A binder for this site on a putative nucleotidyltransferase from Campylobacterales faces a mixed surface. Aliphatic side chains offer hydrophobic area to bury, but they lie among charged and polar groups that are costly to remove from water without a new partner.

Target sequence: MTKHNTLVSQQDILDYLKSIKPKLLKDGVTDLGLFGSYAKGTNTYFSDIDIALKTTDRFVKRLSGIEALIYLDNLKEQIKRYFRLPVDICDTASLSKEKKDKLLKGIIYV

Starting minibinder, 88 residues: MSEEEKEKIKREKKILVRILDRAEKYGRRRKILGLKKEFRGTIEFLRENALKISDKEFKKKVRFLLKLNDEVWEKYGRYADVFLERLN

The two are predicted to dock like this:
Amino acid sequence: MTKHNTLVSQQDILDYLKSIKPKLLKDGVTDLGLFGSYAKGTNTYFSDIDIALKTTDRFVKRLSGIEALIYLDNLKEQIKRYFRLPVDICDTASLSKEKKDKLLKGIIYV
Amino acid sequence: MSEEEKEKIKREKKILVRILDRAEKYGRRRKILGLKKEFRGTIEFLRENALKISDKEFKKKVRFLLKLNDEVWEKYGRYADVFLERLN
């Protein structure tokens, strides 16, 4: 728990993502990265932490669809509790090519 | 189909409806879903009736919601479709 809500830096987020990456890989979640204002350095006190990842078809089928949604929601809440900031998770496997090109511009993979 | 699997599907239907209901609330706050009456009305119908209607009607109504907004489809459509394909 952070006793005083001090500045959350880009590096703080990247270090956290690096720490959870091995478990996500084991579960079938890849391409973990940071995008949006925190990746660009334009974040404010009101900015969401924008996290990209990629689920495989095997992951979604193994989890019967609904359990995959629950998994991603739990991950979002875990990160939100750690930083005490809003978090948005984007599964890049669900995006069109055009949106991936826009989203992945400036992404920092861990 | 076993009674346990039928109960699991009932729970999964309820969970999906709750997720879509929550997405409507979040989208209104963030302006990413739009405030269409059809989305809210269909969600309210599903909250009350998801377990009372046929699988065919459930699939139809959920797919209607997924088509109303590109952001909803992008966040939930792929996973919802995997679940819906398990229904009749």
């Amino acid at each position: 728990m952070t006793k005083h809500n001090t500045l959350v830096s880009q590096q703080d987020i990247l270090d956290y993502l690096k720490s959870i990456k091995p478990k996500l890989l084991k579960d079938g979640v890849t391409d973990l990265g940071l995008f949006g204002s925190y990746a660009k350095g334009t974040n404010t006190y009101f900015s969401d932490i924008d996290i990209a990842l990629k689920t495989t078809d095997r992951f979604v089928k193994r989890l019967s669809g609904i359990e995959a949604l629950i998994y991603l929601d739990n991950l979002k809440e875990q990160i939100k509790r750690y930083f005490r900031l809003p978090v948005d998770i984007c599964d890049t496997a669900s995006l069109s090519k055009e949106k991936k090109d826009k989203l992945l511009k400036g992404i920092i993979y861990v | 189909m076993s009674e346990e699997e039928k109960e699991k599907i009932k729970r999964e239907k309820k969970i999906l409806v709750r997720i879509l209901d929550r997405a409507e609330k979040y989208g209104r706050r963030r302006k990413i879903l739009g405030l269409k009456k059809e989305f809210r009305g269909t969600i309210e119908f599903l909250r009350e009736n998801a377990l009372k209607i046929s699988d065919k009607e459930f699939k139809k109504k959920v797919r209607f919601l997924l088509k109303l907004n590109d952001e909803v489809w992008e966040k939930y459509g792929r996973y919802a479709d995997v679940f819906l394909e398990r229904l009749n």

All structures and binding effects described here are computed, and none is measured in the laboratory.

The starting binder meets the target through helices 1 and 4. Each round makes one mutation in the reference, the best design so far, and is compared with it. A mutation is carried forward only if the variant ranks higher.

## Round 1: Arg78 to Tyr

Binder Arg78, in helix 4, hydrogen-bonds to target Thr55 and the Thr56 backbone and forms salt bridges with Asp57 and Asp91. With Tyr in its place, predicted affinity decreases sharply. The variant cannot be placed reliably on the target, so its contacts are unknown. A neutral ring probably cannot replace the guanidinium group between the carboxylates.

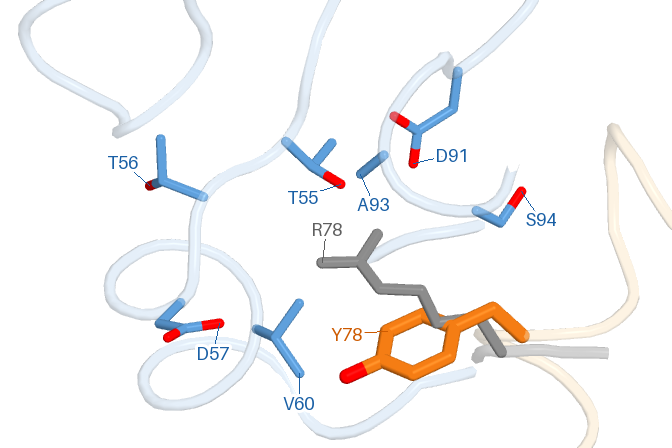
Arg78 to Tyr near target Thr55, Asp57 and Asp91, with the old side chain gray, the new one orange and target residues blue. In every panel, a dashed line is a polar contact in that particular model; some don't hold up in repeat predictions, and the text doesn't count them.

## Round 2: Arg22 to Pro

In binder helix 1, Arg22 lies near the like charge of target Lys76. The Pro variant ranks about level with the reference. Pro22 makes no persistent contact, and neither removing the charge nor introducing a helix breaker has an evident net effect.

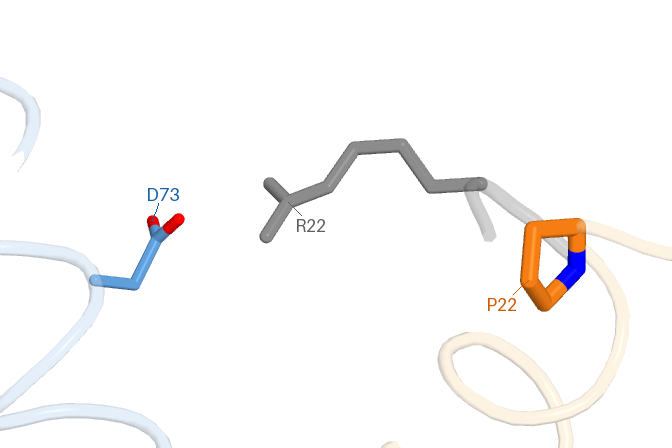
Arg22 to Pro, with target Asp73.

## Round 3: Arg30 to Lys

Arg30 occupies a binder loop and has no stable target contact. Mutation to Lys leaves predicted affinity essentially unchanged. Lys30 is equally unengaged, as expected for a conservative exchange outside the interface.

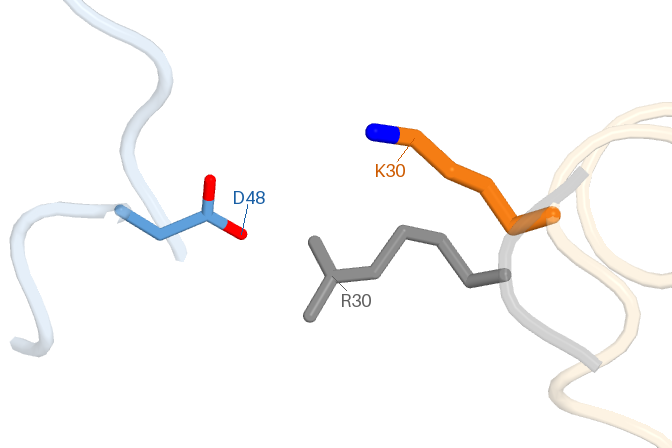
Arg30 to Lys, with target Asp48.

## Round 4: Val82 to Leu

Val82, in binder helix 4, rests against target Val60 and Gly65. The Leu variant ranks far lower. No dependable binding geometry emerges, but since glycine lets a partner approach closely, the space here may be too shallow for a longer side chain.

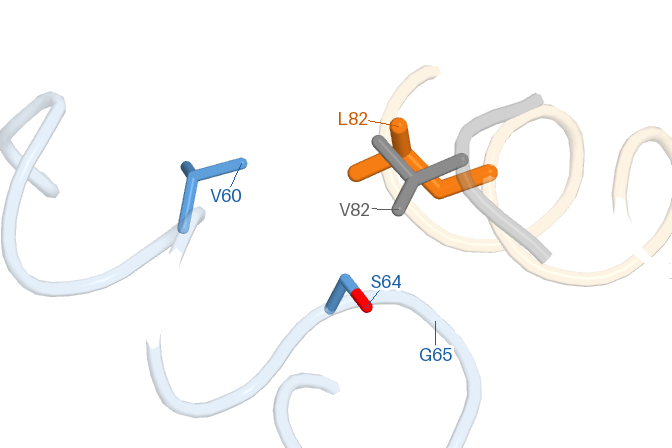
Val82 to Leu beside target Val60, Ser64 and Gly65.

## Round 5: Glu74 to Ala

Binder Glu74, in helix 4, lies against target Leu95 and Lys99 and forms a salt bridge with the lysine. Predicted affinity decreases on truncation to Ala. A backbone hydrogen bond to target Ser94 appears, but it seems not to repay the lost ion pair and packing.

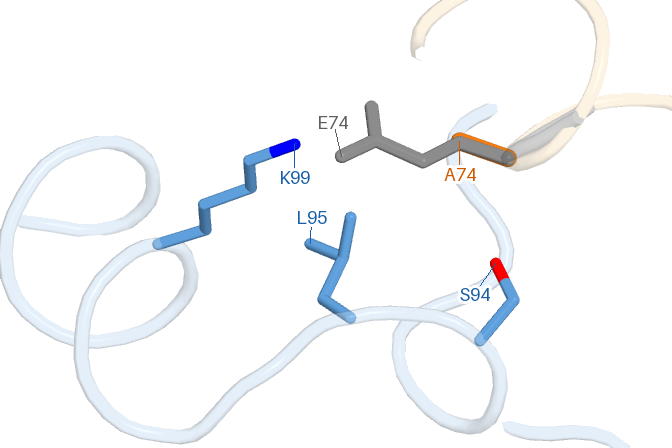
Glu74 to Ala beside target Ser94, Leu95 and Lys99.

## Round 6: Phe83 to Arg

Phe83, in binder helix 4, contacts target Ile66. With Arg here, the design ranks far lower. Arg83 lies against target Ser64 instead, and binder Glu12 and Leu16 also lose contact with Ile66. The phenyl ring may therefore organize a hydrophobic cluster that involves both binder helices.

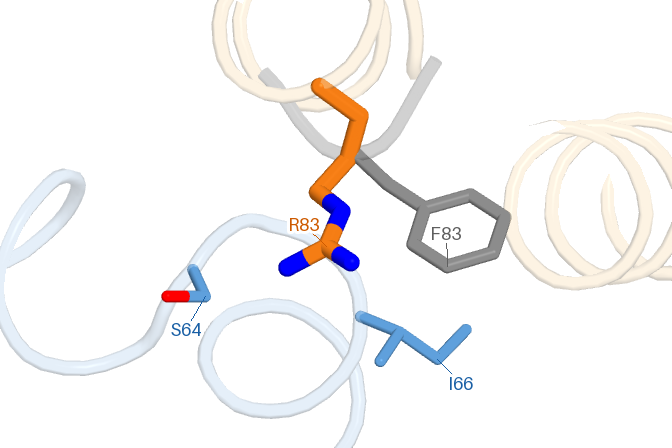
Phe83 to Arg, with target Ser64 and Ile66.

## Round 7: Val82 to Gln

Gln replaces binder Val82, the neighbor of target Val60 and Gly65. The decrease in predicted affinity is large. Gln82 only grazes those residues, binder Arg78 loses target Thr56 and Asp57, and binder Tyr79 loses target Val60. New contacts, from binder Arg30 to target Asp48 and binder Tyr79 to target Thr55, do not compensate. The longer, polar side chain probably shifts helix 4.

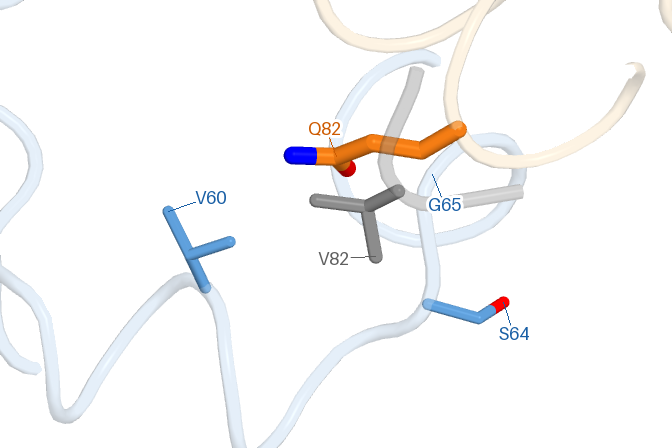
Val82 to Gln beside target Val60, Ser64 and Gly65.

## Round 8: Arg22 to Asn

Mutating binder Arg22 to Asn removes its positive charge from near target Lys76. The ranking is about the same. Like Pro, Asn finds no lasting partner, which suggests that the repulsion costs little.

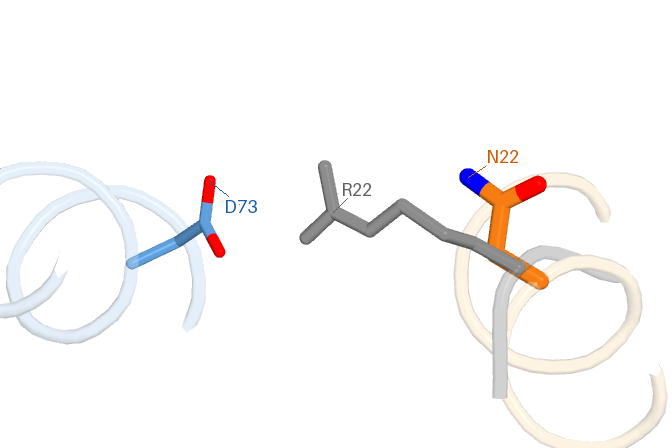
Arg22 to Asn, with target Asp73.

## Round 9: Lys8 to Ser

Lys8, in binder helix 1, only brushes target Ser64. Predicted affinity holds steady with Ser. The shorter residue has no regular target contact, so the original touch probably contributes little.

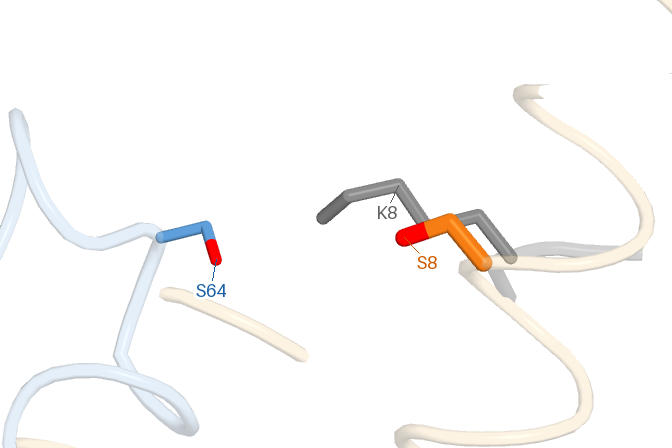
Lys8 to Ser, with target Ser64.

## Round 10: Tyr79 to Trp

Binder Tyr79, in helix 4, nestles among target Val60, Gly65, Ala68, Leu69 and Leu72 and hydrogen-bonds to Asp91. The Trp variant ranks far lower. Trp79 gains target Ser64 but loses Leu72 and Asp91, while binder Arg78 parts from target Thr56 and Asp57. The bulkier indole lacks the hydroxyl and apparently seats differently, disturbing the adjacent polar network.

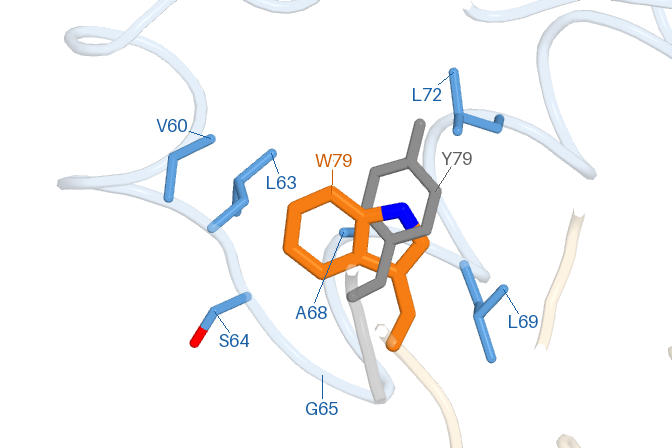
Tyr79 to Trp among target Val60, Ser64, Gly65, Ala68, Leu69 and Leu72.

## Round 11: Ile15 to Tyr

Ile15, in binder helix 1, touches target Ile66. On mutation to Tyr, predicted affinity increases, and the variant becomes the reference. Tyr15 keeps that contact and also reaches target Ile70, so the larger ring probably buries more of the hydrophobic face of the target helix.

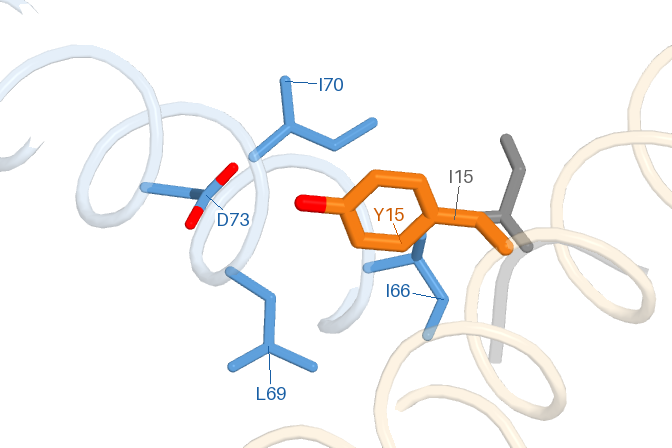
Ile15 to Tyr, with target Ile66, Leu69, Ile70 and Asp73.

## Round 12: Lys67 to Asn

Binder Lys67, in helix 3, has no sustained contact with the target. The Asn variant ranks alongside the Tyr15 reference. Asn67 also stays clear of the interface, which likely explains the tolerance.

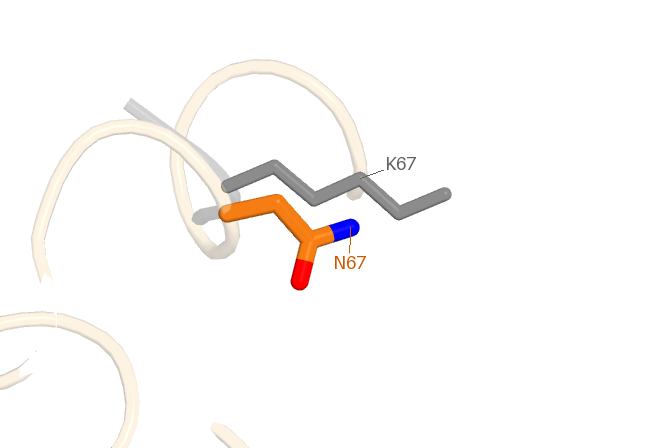
Lys67 to Asn, with no target residue near enough to draw.

## Round 13: Ile19 to Asn

Ile19, in binder helix 1, touches target Leu69 in the starting design but has no stable contact in the current reference. The Asn variant ranks higher and becomes the reference, retaining Tyr15. Asn19 itself only skims target Asp73. However, binder Tyr15 now hydrogen-bonds to that aspartate and contacts target Leu69, and binder Glu74 gains a backbone hydrogen bond to target Ser94. The benefit thus seems indirect: a polar neighbor one helical turn away may let the tyrosine settle more favorably.

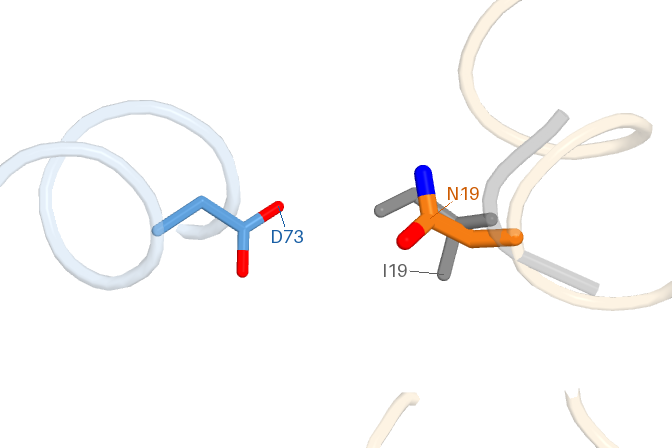
Ile19 to Asn, with target Asp73.

## Round 14: Phe83 to Tyr

This mutation adds a hydroxyl to binder Phe83, which lies against target Ile66. Predicted affinity decreases steeply. Tyr83 leaves Ile66 and makes only marginal contact with target Ser64. Hydrogen bonds from binder Tyr15 to target Asp73 and from binder Arg86 to the target Ser64 backbone also disappear. The hydroxyl probably cannot be accommodated without moving the ring and its surroundings.

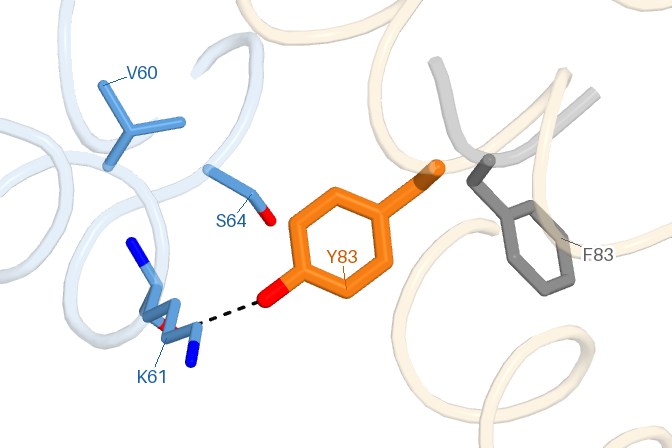
Phe83 to Tyr near target Val60, Lys61 and Ser64, with the old binder superposed on the new pose.

## Round 15: Val82 to Lys

In this reference, binder Val82 contacts target Val60, Lys61, Ser64 and Gly65. The Lys variant ranks far lower. Lys82 keeps only glancing contact with Val60 and Gly65, and binder Arg86 loses target Ser64. Charge may contribute, but because Leu and Gln also fare badly, the likelier common cause is the loss of valine's compact, beta-branched shape.

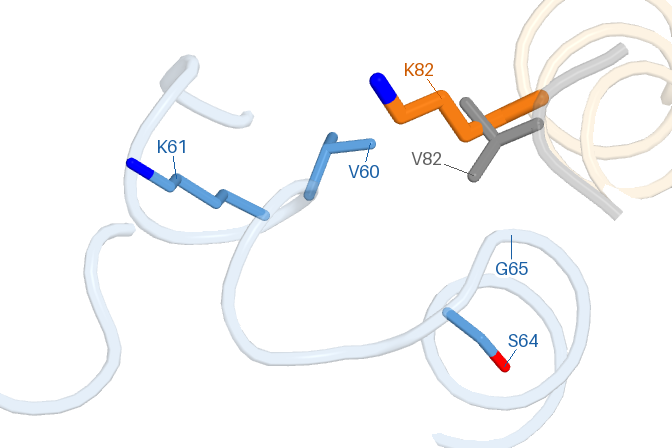
Val82 to Lys beside target Val60, Lys61, Ser64 and Gly65.

## Round 16: Phe83 to Trp

Binder Phe83, against target Ile66, is enlarged to Trp. Predicted affinity decreases. Trp83 retains Ile66 and adds target Ser64, but binder Leu16 loses Ile66, and binder Tyr15 and Arg86 lose their hydrogen bonds to the target. Keeping the hydrophobic contact may explain why the penalty is milder than with Arg or Tyr, while the extra bulk probably displaces neighbors.

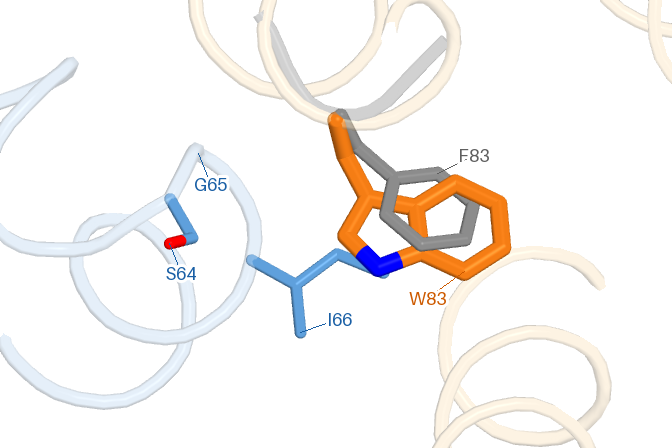
Phe83 to Trp, with target Ser64, Gly65 and Ile66.

## Round 17: Arg78 to Lys

Binder Arg78 now hydrogen-bonds to target Thr55, including its backbone, bridges Asp57 and Asp91, and lies against Ala93 and Ser94. With Lys, the design ranks far lower. Lys78 keeps only a hydrogen bond to Thr55 and the salt bridge with Asp91. Positive charge alone appears insufficient, probably because an ammonium group cannot span the partners that the broad guanidinium reaches.

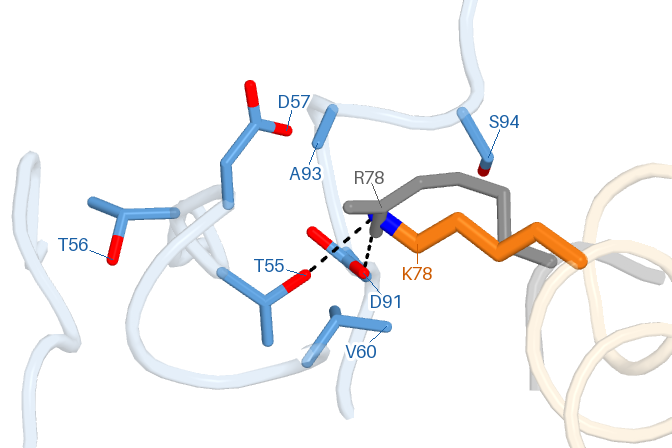
Arg78 to Lys near target Thr55, Asp57, Asp91, Ala93 and Ser94.

## What the predictions favor

The best design is the reference from round 13, which carries Ile15 to Tyr and Ile19 to Asn. It ranks far higher than the start, and its interface is predicted with confidence.

Final sequence: MSEEEKEKIKREKKYLVRNLDRAEKYGRRRKILGLKKEFRGTIEFLRENALKISDKEFKKKVRFLLKLNDEVWEKYGRYADVFLERLN

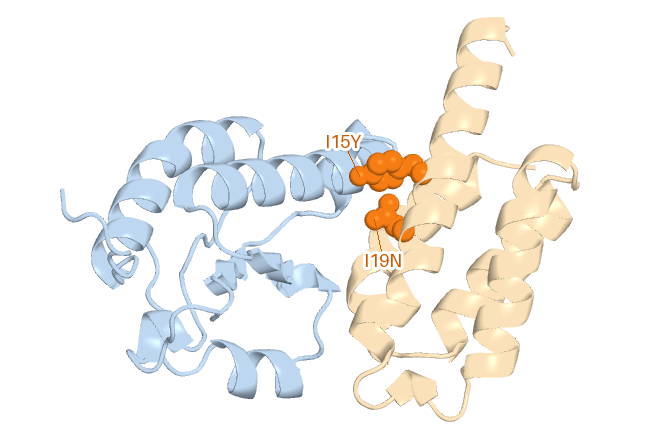
The final complex, with the target pale blue, the binder pale orange and the mutated side chains Tyr15 and Asn19 as orange spheres.

The predictions favor closely matched side chains on binder helix 4. Arg78 serves target Thr55, Asp57 and Asp91, while Tyr79 combines hydrophobic packing with a hydrogen bond to Asp91. A compact Val82 fits against target Val60 and Gly65, a nonpolar Phe83 covers target Ile66, and an acidic Glu74 pairs with target Lys99.

On binder helix 1, they favor Tyr15, whose ring spans target Ile66, Leu69 and Ile70 and which hydrogen-bonds to Asp73 when binder Asn19 is present. Asn19 is tested only alongside Tyr15. Binder positions 8, 22, 30 and 67 tolerate the mutations tried, although Lys8 forms a salt bridge with target Glu67 in the final model and may matter more there.

The changes to avoid are longer side chains at binder position 82, larger or more polar ones at 83, Trp at 79, truncation at 74 and loss of the guanidinium at 78. On this helix, even conservative exchanges decrease predicted affinity.